# Fitting a minibinder to a Pseudomonas HEPN domain protein

How does a small protein cover a surface where methionines and aromatic rings lie among glutamines and charged side chains? It has to bury the greasy groups while finding partners for the polar groups it takes out of water. That was the problem posed by this site on the Cthe-2314-like HEPN domain-containing protein from Pseudomonas.

Here is the target: MSNDDFKPREPFSIDWLRPYNLGPSDEHLHAMGQFIVNYSAVEWQISELFAFFLKMPVSESQKLSVEANISMAGMIRYVQGRIADSKISDQQAADDLLLTLKTFDAVSALRHKIVHWQWGLNEGPTATLTDLIKPKNSKKSNATLKIDELRDQCLKLMRILQAISMNGQIIRGIRTRAQILEIHKDTSPEKLFRP

And here is the starting minibinder, 84 residues long: MTRLDLPDGSIAFAEVEPVPGTDNWRAFVEVTSPSGQVFQTELVDDDLDALKAKGADFVHNSIWMAETNDAIRDLLDEATGRRR

A model of the two together, with the target as the first chain:
Amino acid sequence: MSNDDFKPREPFSIDWLRPYNLGPSDEHLHAMGQFIVNYSAVEWQISELFAFFLKMPVSESQKLSVEANISMAGMIRYVQGRIADSKISDQQAADDLLLTLKTFDAVSALRHKIVHWQWGLNEGPTATLTDLIKPKNSKKSNATLKIDELRDQCLKLMRILQAISMNGQIIRGIRTRAQILEIHKDTSPEKLFRP
Amino acid sequence: MTRLDLPDGSIAFAEVEPVPGTDNWRAFVEVTSPSGQVFQTELVDDDLDALKAKGADFVHNSIWMAETNDAIRDLLDEATGRRR
């Protein structure tokens, strides 16, 4: 007749901020999340450029990339080549986009570490990352990642997103350079803030 | 707060004030996109010009993030049914 003989134990109370007691500080965890979101937004913009140069809707180019196993790196190389080979009327937008794609490609090494390397258990402002996937008996591959460095990468991705979005829209003919400049002027600190 | 209508149809609200008893400034910034997405932040900095620049950057990023989100939503609507 006792309910205790039948009922399972109540679930453990889990701290929602640290549900698995793994990884770096709470600040790093938050910044990692922001990094992944910002990174994926840039990947979306690159996918739109990829579809544009293929002259197909994004839904069709996504099917193609899955079926043909085309990586994000492959999409970037294709877009870079098409920009270089095409007669784009706004050369400044083309040059800025090529530079931005190169800058974004360089961030992929950090994303690889964040996603695939083992995070150390560290509550401080510096996290450790260790490559456990490629065993190297003579030397471990380690990296440190300060919270400020990770946050700076989040901001860098935001600036990359701005540059790809603006120059991509000019190249795709969605907005003119004048329309882009008007948005930029209207988001100036002077227009947004009045003490 | 002061309302600012932006060329893309977004609406921004921004306000900056000193933090009493400190050398810091605090800014509140909100952006509502034409599709109704809302982005909000609170920023603190002891450099007022830097604070305002960060707020402007937040508004600018919010515009592009909102458009990226809208494009993704349009794709999902196409894949699951008729366009809106």
């Amino acid at each position: 007749m006792s309910n205790d003989d039948f009922k399972p134990r109540e679930p453990f109370s889990i701290d929602w901020l640290r549900p698995y007691n793994l990884g770096p500080s709470d600040e790093h965890l938050h910044a990692m999340g922001q990094f992944i979101v910002n990174y994926s937004a840039v990947e979306w913009q690159i996918s739109e450029l990829f579809a544009f140069f293929l002259k197909m809707p994004v839904s069709e180019s996504q099917k193609l990339s899955v079926e043909a196993n085309i990586s994000m790196a492959g999409m970037i190389r294709y877009v870079q080549g098409r920009i270089a080979d095409s007669k784009i009327s706004d050369q400044q937008a083309a040059d800025d986009l090529l530079l931005t794609l190169k800058t974004f490609d360089a961030v992929s090494a950090l994303r690889h570490k964040i996603v695939h390397w083992q995070w150390g258990l560290n509550e401080g402002p510096t996290a450790t990352l260790t490559d456990l996937i490629k065993p190297k008996n003579s030397k471990k591959s380690n990296a440190t990642l300060k919270i400020d460095e990770l946050r700076d990468q989040c901001l860098k991705l935001m600036r990359i997103l701005q540059a790809i979005s603006m120059n991509g829209q000019i190249i795709r003919g969605i907005r003119t350079r004048a329309q882009i400049l008007e948005i930029h002027k209207d988001t100036s600190p002077e227009k947004l803030f009045r003490p | 707060m002061t309302r600012l209508d932006l060329p893309d149809g977004s609406i921004a609200f921004a306000e900056v004030e000193p933090v009493p008893g400190t050398d810091n400034w605090r800014a509140f910034v909100e952006v509502t996109s034409p599709s109704g997405q809302v982005f909000q932040t609170e920023l603190v900095d002891d450099d007022l010009d830097a604070l305002k620049a960060k707020g402007a950057d937040f508004v600018h990023n919010s515009i592009w993030m909102a458009e990226t989100n809208d494009a993704i939503r349009d794709l999902l609507d196409e894949a699951t049914g008729r366009r809106r």

Every structure and binding outcome in this ranked series was computed rather than measured. Each candidate was made from the best design so far and compared with it.

## The binder's helix and flanking loops

The first candidate combined A53F and I63Q, which made it a poorer predicted binder than the starting design. Both positions lay in the binder's helix, where Ala53 had grazed the target's Pro189, and Ile63 its Ile183 and Thr187. The candidate could not be placed reliably on the target. A bulky ring may have crowded one spot, or an amide may have been too polar for the other.

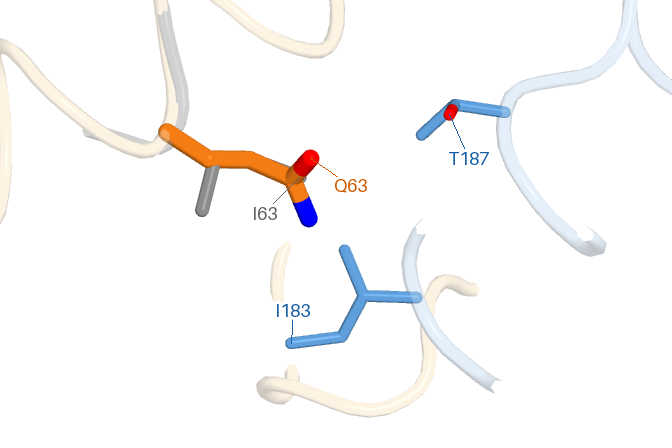
I63Q overlaid on the earlier pose near target Ile183 and Thr187, with the old side chain gray, the new one orange and target residues blue. The close-ups each come from a single predicted structure, whose polar contacts are dashed; the discussion ignores those that don't recur across predictions.

For predicted binding, the loop substitution D8E was harmful. The binder's Asp8 had only brushed the target's Arg175, and glutamate kept the charge while adding one methylene. With no dependable model of the new complex, the contacts left this result unexplained.

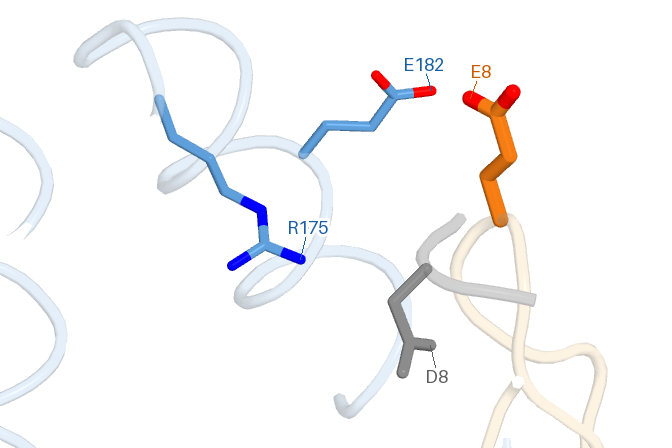
D8E overlaid on the earlier pose, beside target Arg175 and Glu182.

The T2K candidate looked, by prediction, like a worse binder than the starting design. Thr2, in a binder loop, had rested against the target's Arg194. Lysine may have brought two positive charges together, although where it would sit remained uncertain.

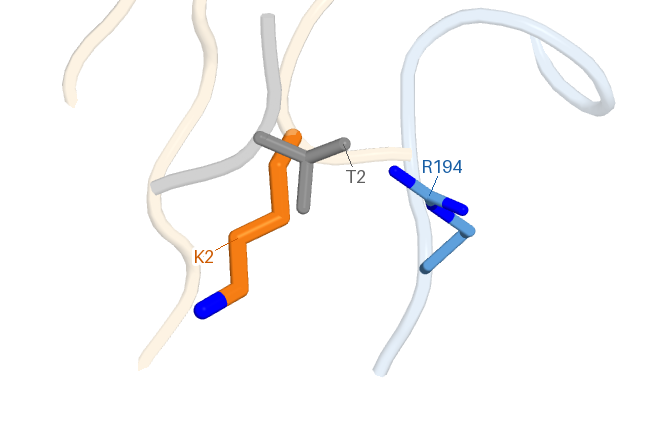
T2K superimposed on the earlier pose, beside target Arg194.

## The contact face of the helix

Together, H60E and W64L made the design a poorer binder in the calculations. The binder's His60 had hydrogen-bonded to the target's Gln162 and touched its Met166 and His184. One helical turn along, Trp64 had spread across target Gln162, Ser165, Met166, Gln169, Ile180 and Ile183. No trustworthy arrangement emerged for the candidate. Leucine probably could not cover what the broad indole had, but the new charge may also have contributed.

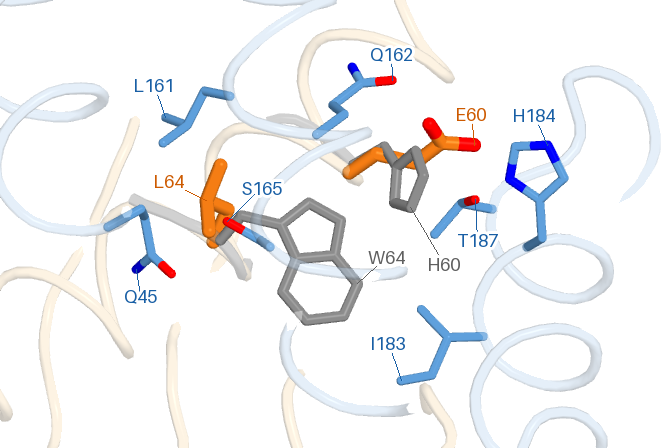
H60E and W64L overlaid on the earlier pose, with target residues including Gln162, Ile183 and His184.

M65E was predicted to harm binding as well. Met65 in the binder's helix had leaned on the target's Ala41, and the replacement could not be positioned with confidence. A carboxylate is costly to strip of water, and a nonpolar neighbor would presumably offer little in return. The starting design remained the best so far.

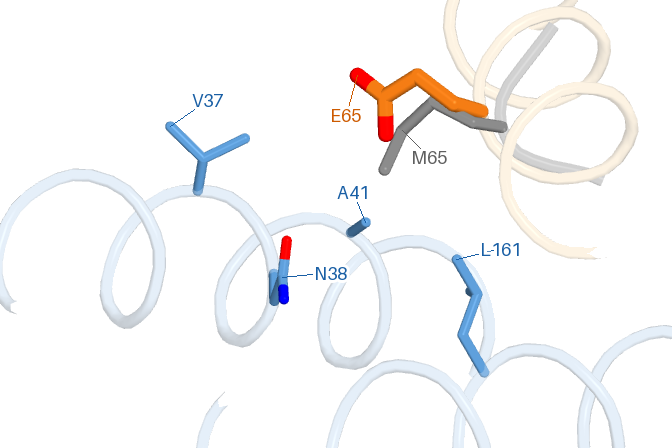
M65E superimposed on the earlier pose, among target Val37, Asn38, Ala41 and Leu161.

The A71Q candidate looked like a better binder in the prediction, and it was carried forward. Farther along the binder's helix, Ala71 had touched the target's Trp44. Glutamine kept that contact and added a hydrogen bond to target Gln45, so its longer, polar side chain plausibly explained the gain. Meanwhile, the binder's His60 traded packing against target Gln162 for Thr187.

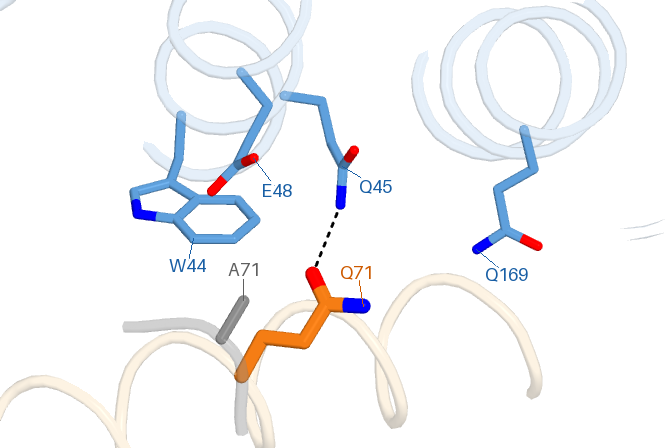
A71Q with target Trp44, Gln45, Glu48 and Gln169.

Relative to that design, A56V made a better predicted binder, and it too was kept. Ala56, early in the binder's helix, had contacted the target's Pro189, whereas valine also reached Thr187 and Ser188. Its two extra methyl groups seem to have filled spare room. Hydrogen bonds appeared elsewhere too, from binder His60 to the backbone of target His184, and from binder Asn61 to target Gln162.

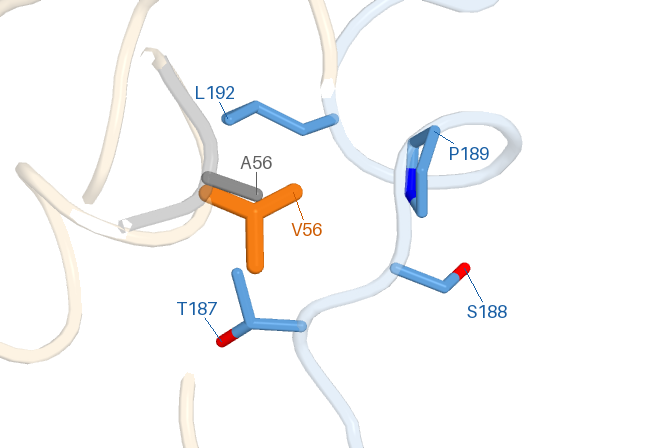
A56V with target Thr187, Ser188, Pro189 and Leu192.

For modelled binding, pairing M65S with E67T was very harmful. By now the binder's Met65 lay against target Asn38, Ala41, Met158 and Leu161, while its Glu67 made a hydrogen bond to target Gln169 and a salt bridge to Arg175. The candidate found no convincing placement. Two short hydroxyl side chains probably gave up both the packing and the charge pair, though their shares of the loss could not be separated.

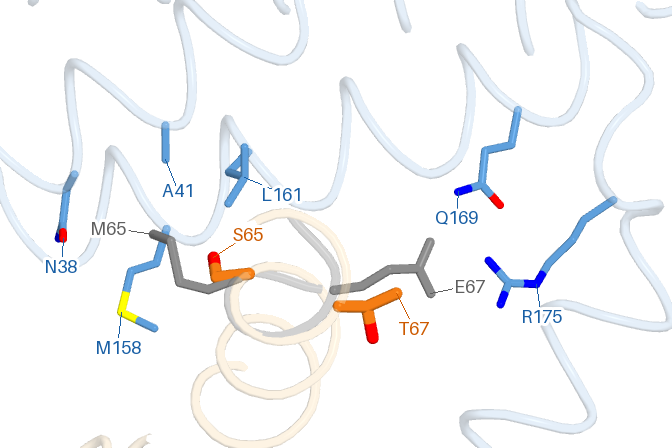
M65S and E67T overlaid on the earlier pose, with target residues including Ala41, Met158, Gln169 and Arg175.

The candidate carrying H60W and W64L looked like a far worse predicted binder than the best design so far. The binder's His60 and Trp64 had both hydrogen-bonded to the target's His184, and their replacements had no reliable contacts to inspect. Tryptophan may have been too large for the histidine's place, and leucine offered less surface than the old indole and no side-chain donor.

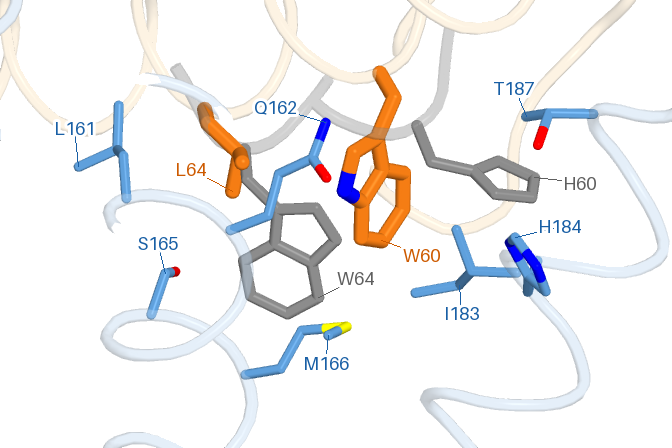
H60W and W64L with target residues including Gln162, Met166, His184 and Thr187.

Combining W64L with M65Y likewise made a far poorer binder by computation, with no settled position on the target. These helix neighbors had covered adjoining target patches, Trp64 around Met166 and Ile183, and Met65 around Ala41 and Leu161. Every candidate containing W64L had lost ground, which cast suspicion on it, but it never appeared alone. Here a rigid tyrosine might also have fitted badly where flexible methionine had lain.

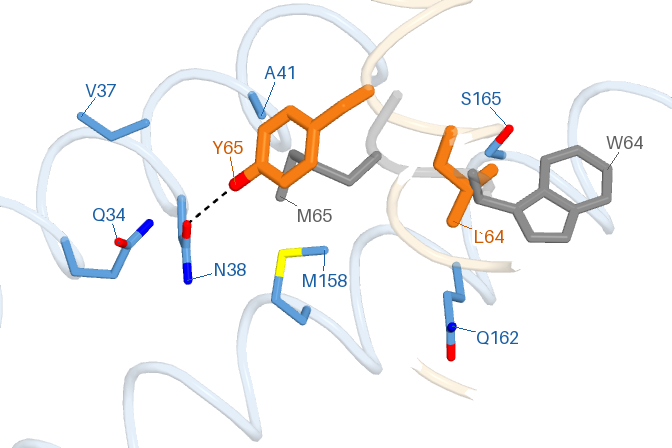
W64L and M65Y with target residues including Asn38, Ala41, Met158 and Gln162.

## The sheet and the rim of the interface

The pair A27E and S62V was very damaging to predicted binding. Ala27, on the binder's third strand, had sat against the target's Phe193, while Ser62 in the helix had scarcely met target Met158. The new complex was too uncertain to read. Charge beside the phenyl ring was a likely culprit, but valine, which is not especially suited to helices, could not be excused.

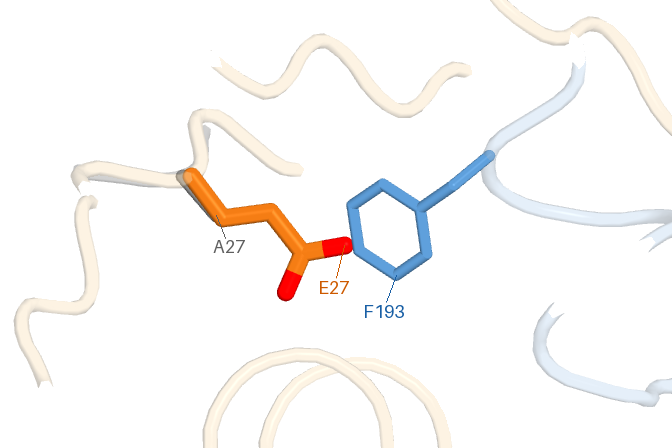
A27E superimposed on the earlier pose, beside target Phe193.

With P7N and N61A, the next candidate looked like a better binder in the model, and both substitutions were retained. In the binder's loop, Pro7 had rested on target Asp186, whereas asparagine hydrogen-bonded to the backbone of target Glu182. In the helix, replacing Asn61 gave up contact with target Arg159 and a side-chain hydrogen bond to Gln162. Alanine still touched target Met158 and kept the backbone hydrogen bond with Gln162. The gain might have come from the new loop bond, alanine's liking for helices, or both.

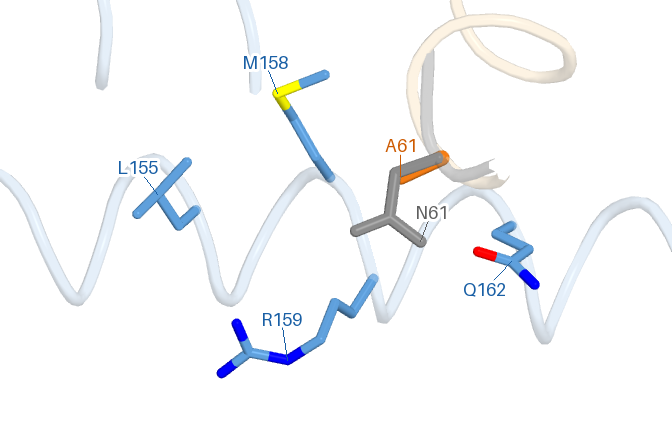
N61A with target Leu155, Met158, Arg159 and Gln162.

Against this new standard, E67R made the design a poorer predicted binder. Glu67 in the binder's helix had paired with target Arg175 and hydrogen-bonded to Gln169. Arginine lost both interactions and put a positive charge close to Arg175. It did reach target Ile183, but that packing apparently could not compensate.

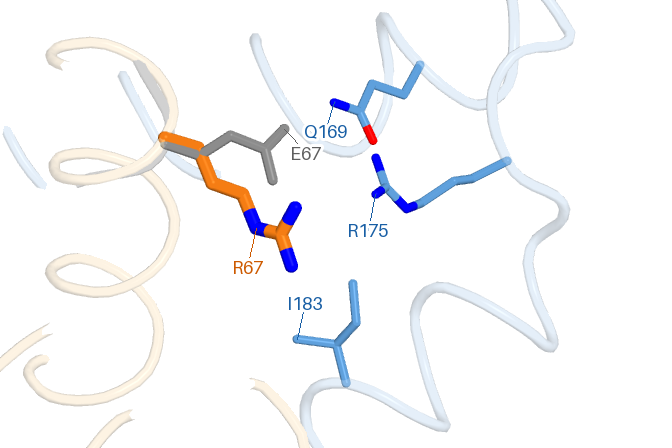
E67R with target Gln169, Arg175 and Ile183.

For computed binding, K52R was essentially inconsequential, and it was not adopted. Lys52, early in the binder's helix, had lain against the target's Pro189 and Phe193. Arginine preserved both contacts and added a hydrogen bond to the backbone of Pro189. Perhaps that bond merely replaced one with water, leaving little net gain.

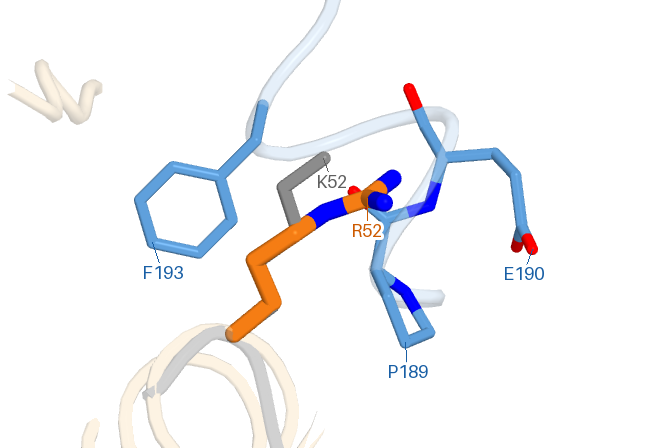
K52R with target Pro189, Glu190 and Phe193.

The candidate with E15T and L75H looked like a better predicted binder than the best design so far, and took its place. On the binder's second strand, Thr15 only skimmed target Phe193, as glutamate had. In the helix, Leu75 had by then been making little contact with target Trp44, and histidine settled against it. Elsewhere, the binder's Asp57 gained packing, a salt bridge and a backbone hydrogen bond with target Arg159. Either region could have contributed, and neither substitution was tried alone.

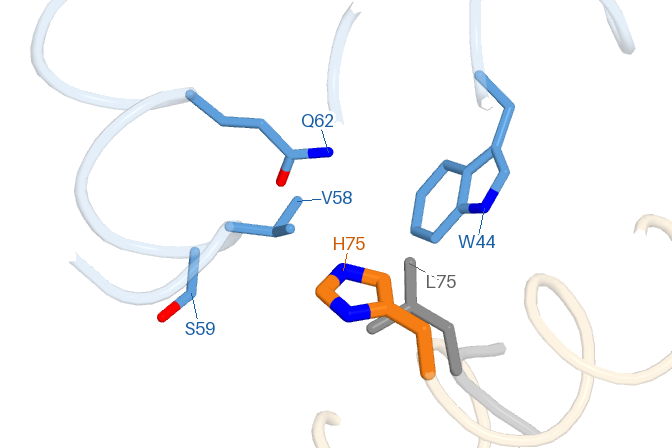
L75H with target Trp44, Val58, Ser59 and Gln62.

A61F made that design a poorer binder in the prediction, so alanine stayed. Binder Ala61 had touched target Met158, and phenylalanine extended the packing to Arg159 and Gln162, but the backbone hydrogen bond with Gln162 disappeared. The binder's Asp57 also lost its packing and backbone bond with Arg159, and its Phe58 lost contact with target Leu155. The ring seems to have disturbed its neighbors, outweighing new packing of binder Asn7 on target Glu182 and binder Gln71 on target Trp44.

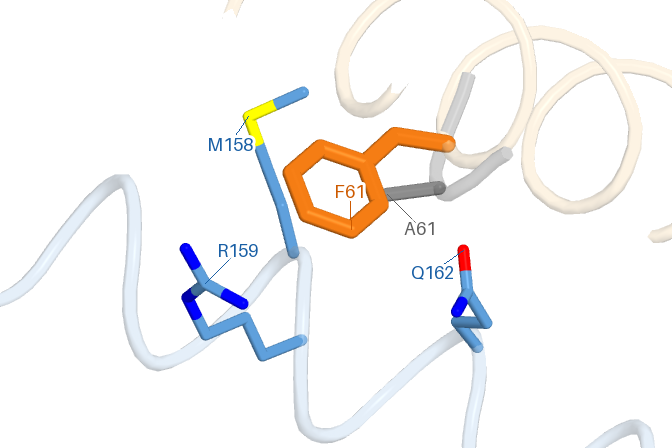
A61F with target Met158, Arg159 and Gln162.

## The interface as a whole

The best design overall carried P7N, E15T, A56V, N61A, A71Q and L75H. Its predicted binding was far better than that of the start, and its interface was modelled with confidence.

Here is its sequence: MTRLDLNDGSIAFATVEPVPGTDNWRAFVEVTSPSGQVFQTELVDDDLDALKAKGVDFVHASIWMAETNDQIRDHLDEATGRRR

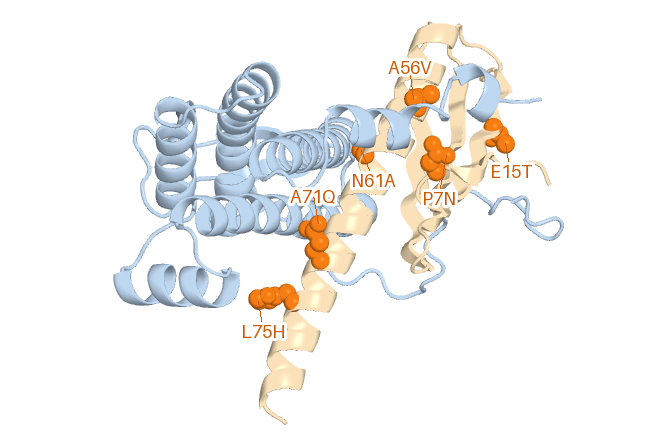
The final complex, with the target pale blue, the binder pale orange and the side chains that differ from the start as orange spheres.

So what did this target want from a binder? The predictions favored a helix with a broad aromatic, Trp64, against target Met166 and Ile183, beside a flexible nonpolar Met65 against target Ala41 and Leu161. Around those, they favored matched polar partners: binder His60 with the backbone of target His184, the acidic Asp57 and Glu67 with target Arg159 and Arg175, and Thr68 and Gln71 with target Gln45.

Toward the edges, the preferred design placed a compact Val56 against target Pro189, and Ile72 and His75 against target Trp44. It kept binder position 61 small and offered a loop amide, Asn7, to target Glu182 and Asp186. Nonpolar strand residues, Leu4, Ala14, Val16 and Ala27, together covered the target's Leu192 and Phe193.

The predictions argued against a positive charge at binder position 67 or 2, a negative charge at 65, a longer acid at 8 and a bulky ring at 61. Less certainly, because those substitutions came in pairs, they also disfavored shrinking the binder's Trp64, replacing its His60, or putting a charge at position 27 against the target's Phe193.